Designing a small helical binder for an Acinetobacter VRR-NUC protein

This site on a VRR-NUC domain-containing protein from Acinetobacter poses a problem of mixed chemistry. Its helices and loops put oily side chains right beside acidic, basic and neutral polar ones, and a 67-residue minibinder has to accommodate them all. Every structure and binding outcome here is a computer prediction, with nothing measured at the bench.

Target sequence: MHYHFMRHRIINGVQLMPARERGSYRMTETDLKRPRAKSGPSSMSSAEYRSIESKNKSESRIQCSLMRTLGEIPYKKGFIADYTYSIPNGGSRSEKTAGIMKAEGVKKGMPDFNLFIARAPYHSLFVEMKTEKGRLSESQEAVISLLRQEGHKVVVCRSEQHAVTEIFKYLGIGL

Starting binder: DDDDDYDDILDMLEELEEIAEKSGDDELQATVAAVIEKLKDDNSSSIYAAAVALIEIYREYKARASQ

Predicted starting complex, target first:
């Protein structure tokens, strides 16, 4: 039984770490650097919200690790990460936050990040990070189709290692 | 326990660096050298995905050389 669910004390739960270490600790400098999710969309059930939030945190952690990796690999006069930018289109947010992002031009279904190095015949590389079992949404499929039609390469990757391999291939590092 | 895997990875990457040098592939050589240097650092876990990707490249070279 998971201790997050244990607020209702479901029998057979095993905690690997006491809840008071997670919930009762004073905030440290490291804790202050870690983002916190405080709320989800009001139209979503608690179970749906927790599932989406857990998946988004896992994908975000993989992407953060990938960006650190790309920041250590030299390319031209810098590092591969110097030629990337993240595209803000992740996870469910409150309607207010989502409305502001849409008004600023955030496009639903964009891949997670872009590598803006041209490699003939492609103008750039887009990378979508998915969990092992994640599926592309209809909006993701539509945007990916447009990107490919307009001469961009788009890869869908299910691990950091897969993404690095595809980026190396795109850049001509190795065979 | 991980010392054998680490030494094996470094051995393969050092051979891949030599292969890249002999073939004149400057980008591959620079990438492999940077990864080797980072793996020898105490904070090498951040480069492990790149090391694995290079091991895949190494294995492709070895497979082609055996043909």

Each design adds substitutions to the running best, initially the starting binder, and is compared with it.

Do S46R and A49T make the binder grip the target better? Result: yes, predicted binding goes up. On binder helix 3, Ser46 hydrogen-bonds to the target's Thr69 and Glu72. The longer Arg46 bonds to Ser65 and Thr69 and forms a salt bridge with Glu160, despite lying near the positive Arg68. Thr49 keeps alanine's contact with target Gln161 and adds Thr69 and Val164. The pose shifts, and either substitution could be responsible for the gain. Both carry forward.

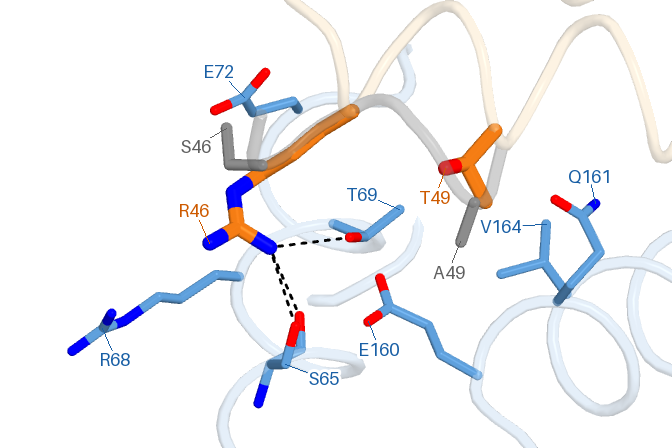
S46R and A49T near target Ser65, Thr69, Glu160 and Gln161, with old side chains gray, new ones orange and target residues blue. Throughout, dashed lines are the polar contacts of just the one model drawn; the text follows the consensus of the predictions, so the two can differ.

Does the L28A, T31I, A50I variant enhance binding? Result: yes, it enhances predicted binding. On binder helix 2, Ile31 trades threonine's hydrogen bond to the target's Pro74 backbone for contact with Tyr75, Leu171 and Ile173, while keeping Phe168. Binder position 28 moves from target Leu175 to Ile173, and Ile50 extends alanine's contact with Ile73 to Thr69 and Phe168. Fuller coverage of this oily patch probably helps. All three join the running best.

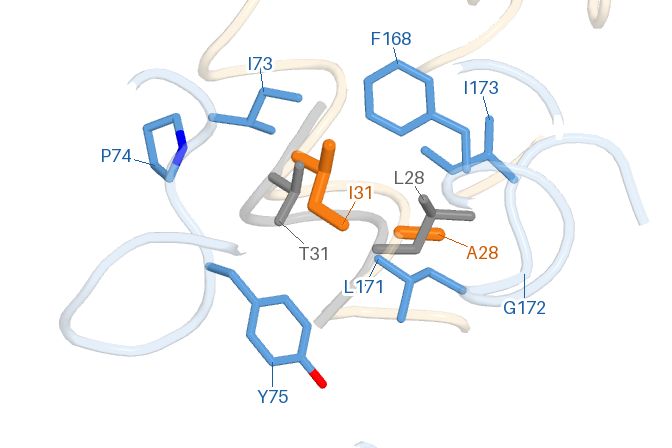
T31I and L28A beside target Tyr75, Phe168, Leu171 and Ile173.

Should we expect I31D and I50K to boost binding? Result: no, expect a steep decline. The model cannot place this binder reliably. Both isoleucines lie against target Phe168 in the running best, and burying charges there is probably costly.

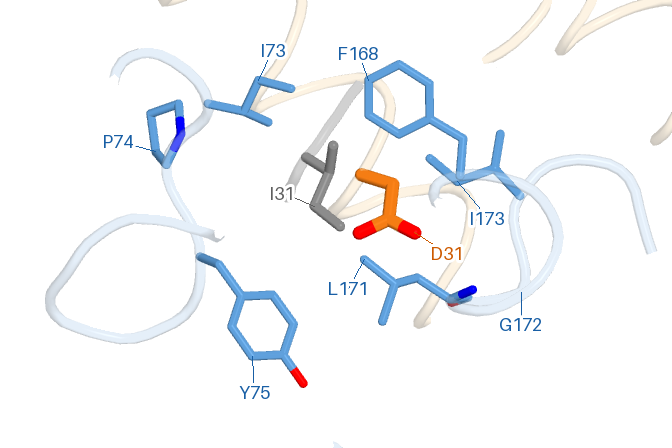
I31D, laid onto the earlier pose, near target Tyr75, Phe168 and Ile173.

Does the binder do better with A34V and Y61N? Result: no, it is predicted to bind far worse. Val34 touches target Pro74 just as alanine does, and Asn61 turns tyrosine's glancing contact into a hydrogen bond with the Leu175 backbone. These contacts do not explain the drop, though the pose shifts and binder Asp25 loses its salt bridge to target Arg119.

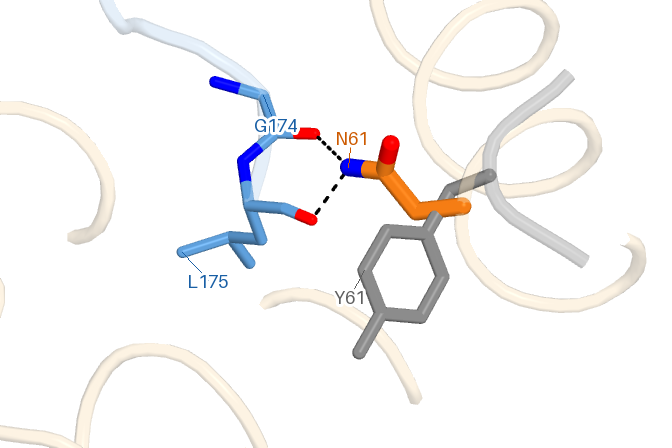
Y61N beside target Gly174 and Leu175.

Do L16E and D25M tighten binding? Result: no, modelled binding is far weaker. Leu16, on binder helix 1, gives up an oily contact with target Ile173, and the loop residue Asp25 gives up its pairing with Arg119. Both replacements meet Leu175 in a different pose, suggesting that one or both original contacts help orient the binder.

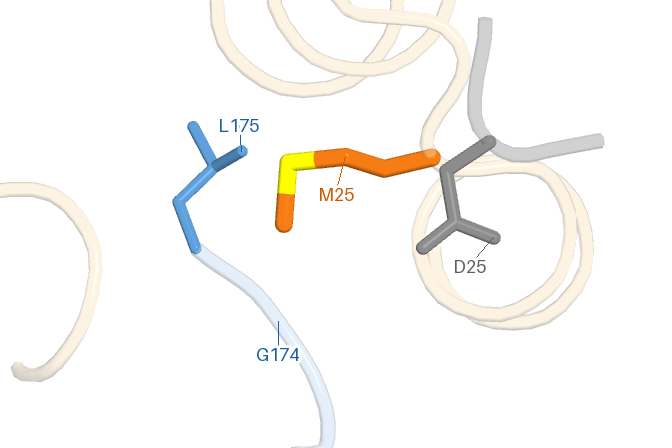
D25M near target Gly174 and Leu175, with the old binder laid onto the new pose.

Does the R46A, I50Y, R64L variant enhance binding? Result: no, it sharply reduces predicted binding. Ala46 only grazes the target, losing arginine's hydrogen bonds and salt bridge. Leu64 cannot replace arginine's bond to the target's Gly174 backbone. Tyr50 keeps isoleucine's partners and adds a bond to Glu72, but the polar losses at both ends of helix 3 may outweigh that.

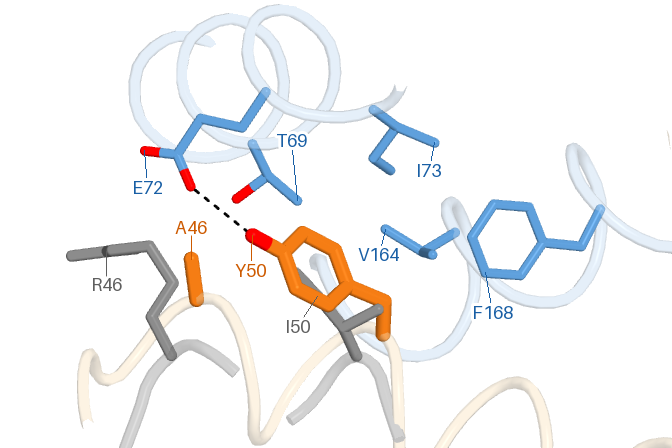
R46A and I50Y near target Thr69, Glu72 and Phe168, with the old binder laid onto the new pose.

Is a boost likely from K38Y and L54Y? Result: no, a large decline is predicted, with no dependable pose. In the running best, binder Lys38 rests against target Glu72, and Leu54 against Phe168 and Ile173. Tyrosine removes a positive charge beside the acid and may be too bulky for the leucine's place.

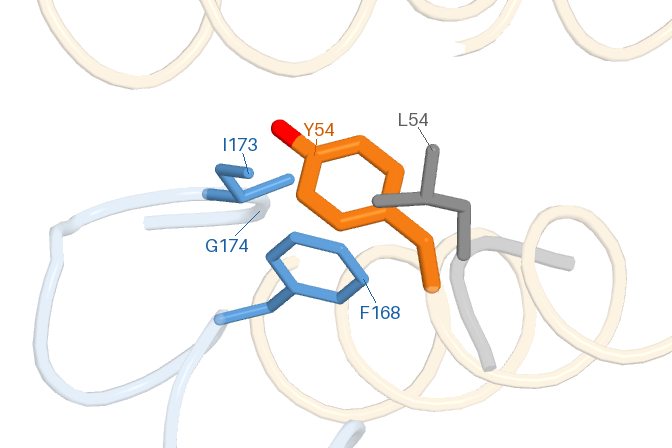
L54Y, laid onto the earlier pose, beside target Phe168 and Ile173.

Is binding better with R46Q, I50N and E60K? Result: no, it is computed to be far worse, and the binder's position is uncertain. Gln46 lacks the charge that pairs with target Glu160, and Asn50 is polar where isoleucine meets Ile73 and Phe168. Lys60 replaces the salt-bridge partner of target Lys169 with a like charge. Any of these could hurt.

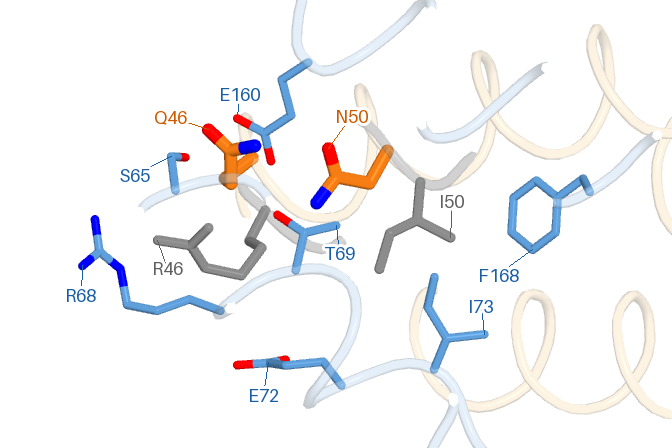
R46Q and I50N, laid onto the earlier pose, near target Thr69, Ile73, Glu160 and Phe168.

Do A28S and L54V make the binder hold on better? Result: no, predicted binding falls steeply, and no trustworthy pose emerges. Both original residues touch target Ile173. Serine brings a hydroxyl to that oily surface, while valine is shorter than leucine and less suited to a helix, so the fit may suffer at either position.

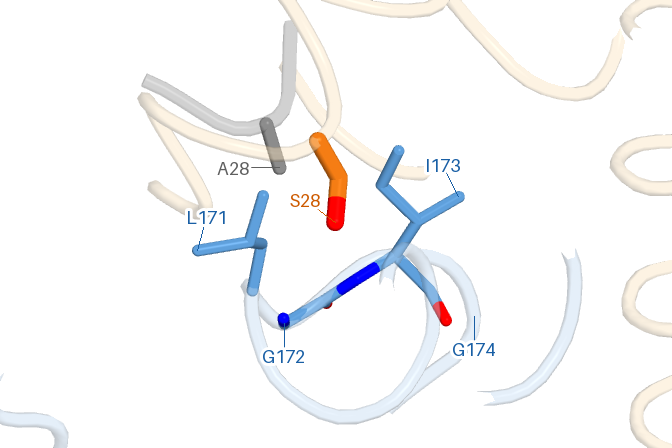
A28S, laid onto the earlier pose, near target Leu171 and Ile173.

Does the R46S, T49G variant enhance binding? Result: no, it reduces modelled binding. Ser46 bonds to target Glu72 but lacks arginine's links to Ser65, Thr69 and Glu160. Gly49 swaps threonine's contact with Glu160 for a backbone bond to Gln161. Shorter reach, perhaps with a floppier helix, could account for the loss.

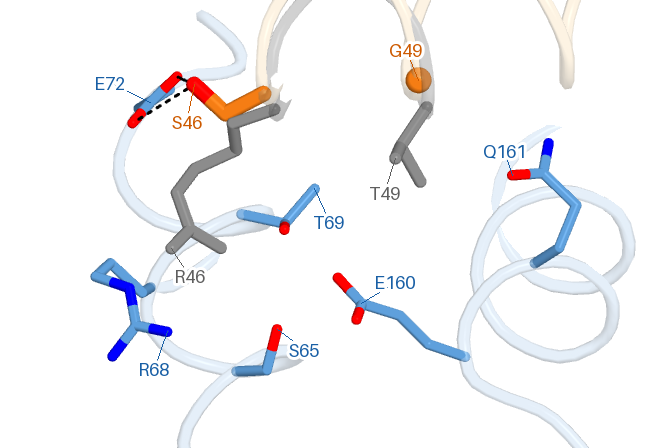
R46S and T49G near target Ser65, Glu72, Glu160 and Gln161.

Should we expect a boost from A34F, K38Y and E56R? Result: no, expect a large decline. Phe34 finds only target Pro74, as alanine does, and Tyr38 loses lysine's contact with Glu72. Arg56 merely brushes Thr165, whereas glutamate hydrogen-bonds to both it and Gln161. The added bulk seems to buy little in return.

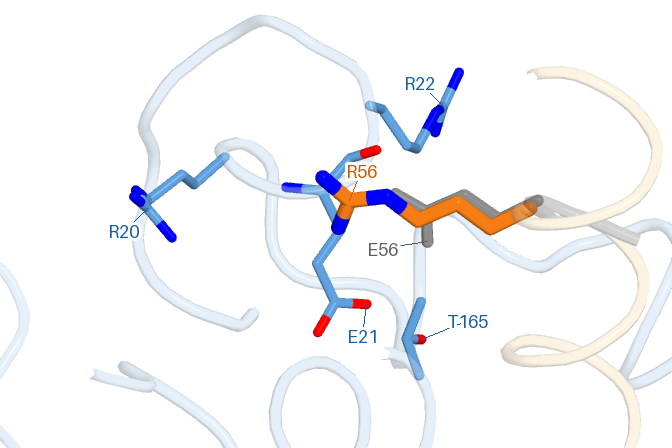
E56R near target Arg20, Arg22 and Thr165, with the old binder laid onto the new pose.

Does the binder do better with E27I and L54M? Result: no, predicted binding is about the same, so the running best stays. Ile27 still touches target Tyr75 but gives up glutamate's hydrogen bond there and its salt bridges to Lys76 and Arg119. Met54 keeps Phe168 and loses Ile173. Those salt bridges may be worth little, as exposed ones often are, or new contacts in the shifted pose may compensate.

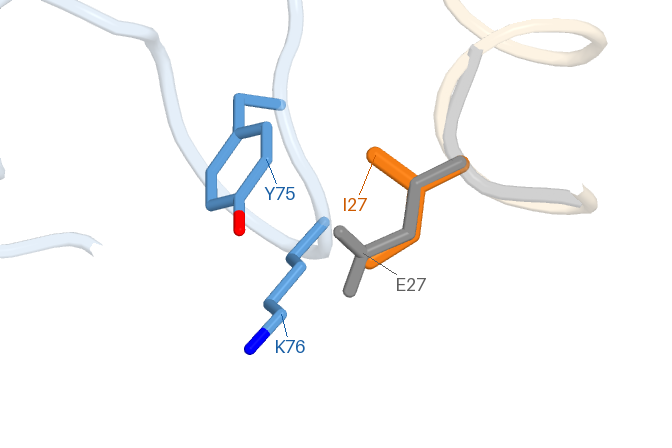
E27I beside target Tyr75 and Lys76, with the old binder laid onto the new pose.

Do T49N and A53H strengthen binding? Result: no, the binder is predicted to bind worse. Asn49 loses threonine's contact with target Glu160. His53 keeps alanine's partners Val164 and Phe168 but exchanges Thr165 for Gln161. Its ring may crowd the target helix, since the pose shifts and binder Arg46 lets go of Ser65.

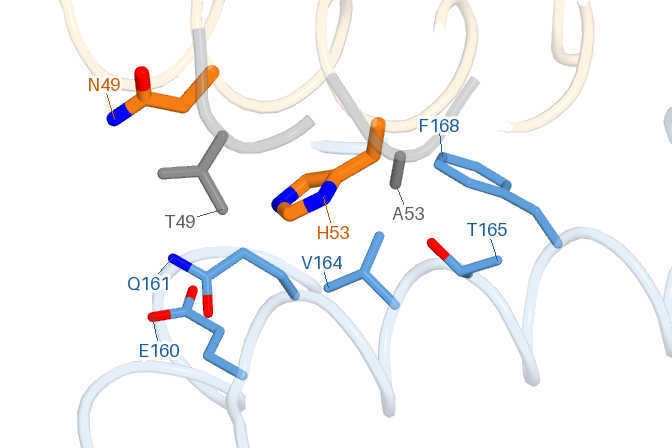
A53H and T49N near target Glu160, Gln161, Val164 and Phe168.

Does the I31K, E60A variant enhance binding? Result: no, it greatly reduces predicted binding and leaves the pose unresolved. Ala60 cannot keep glutamate's salt bridge to target Lys169, and Lys31 puts a charge where isoleucine meets Phe168, Leu171 and Ile173. Designs with either charge at 31 fare badly, though each carries another substitution.

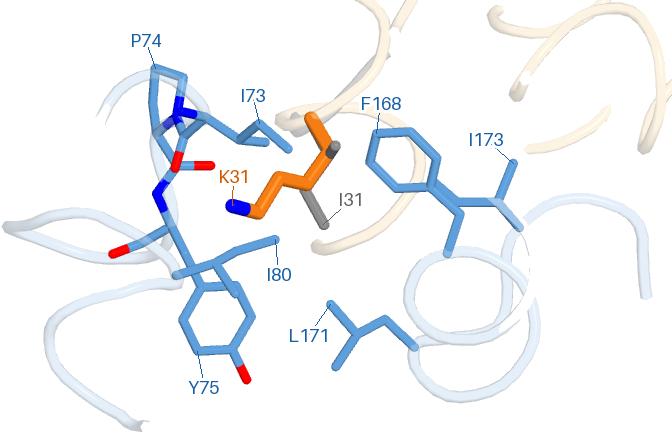
I31K, laid onto the earlier pose, near target Phe168, Leu171 and Ile173.

Is a boost likely from V52A and E56D? Result: yes, the model expects one. Ala52 touches target Gln161 as valine does, and Asp56 keeps glutamate's bond to Gln161 while dropping the one to Thr165. The contacts do not explain the gain, although alanine generally suits a helix better than valine. Both substitutions are kept.

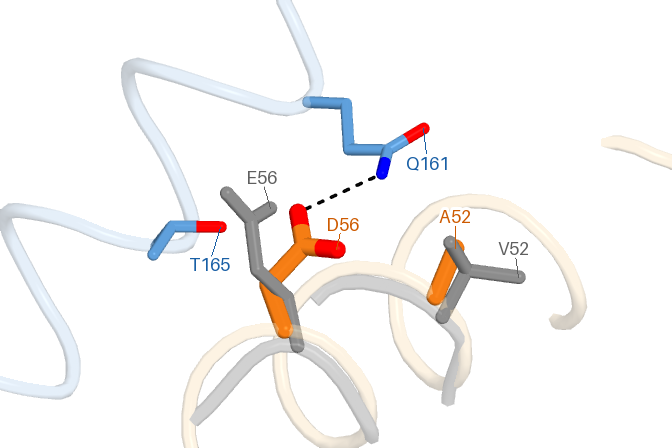
E56D and V52A beside target Gln161 and Thr165.

This design is the overall best, with a confidently modelled interface and far better predicted binding than the start. It carries L28A, T31I, S46R, A49T, A50I, V52A and E56D.

Final binder: DDDDDYDDILDMLEELEEIAEKSGDDEAQAIVAAVIEKLKDDNSSRIYTIAAALIDIYREYKARASQ

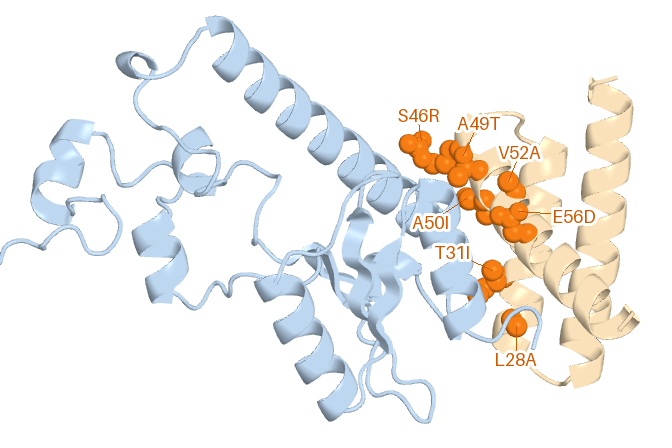
The final complex, with the target pale blue, the binder pale orange and side chains that differ from the start as orange spheres.

So what does this target want? Substitutions always came in groups, so single-position lessons are inferences. The predictions favor covering the target's oily patch around Ile73, Phe168, Leu171 and Ile173 with medium-sized hydrophobic side chains: binder Ile31, Ile50, Ile57 and leucine or perhaps methionine at 54, supported by Leu16 and Val32. Alanine suits binder positions 28, 34, 52 and 53, and threonine suits 49.

Around that patch, the predictions favor binder Arg46 bonding to target Thr69, Lys38 beside Glu72, Asp56 bonding to Gln161, Glu60 paired with Lys169, and Arg64 reaching the Gly174 backbone. They argue against charged or small polar groups facing the oily patch, extra bulk at 34 and 53, tyrosine at 38 or 54, and shortening the side chain at 46.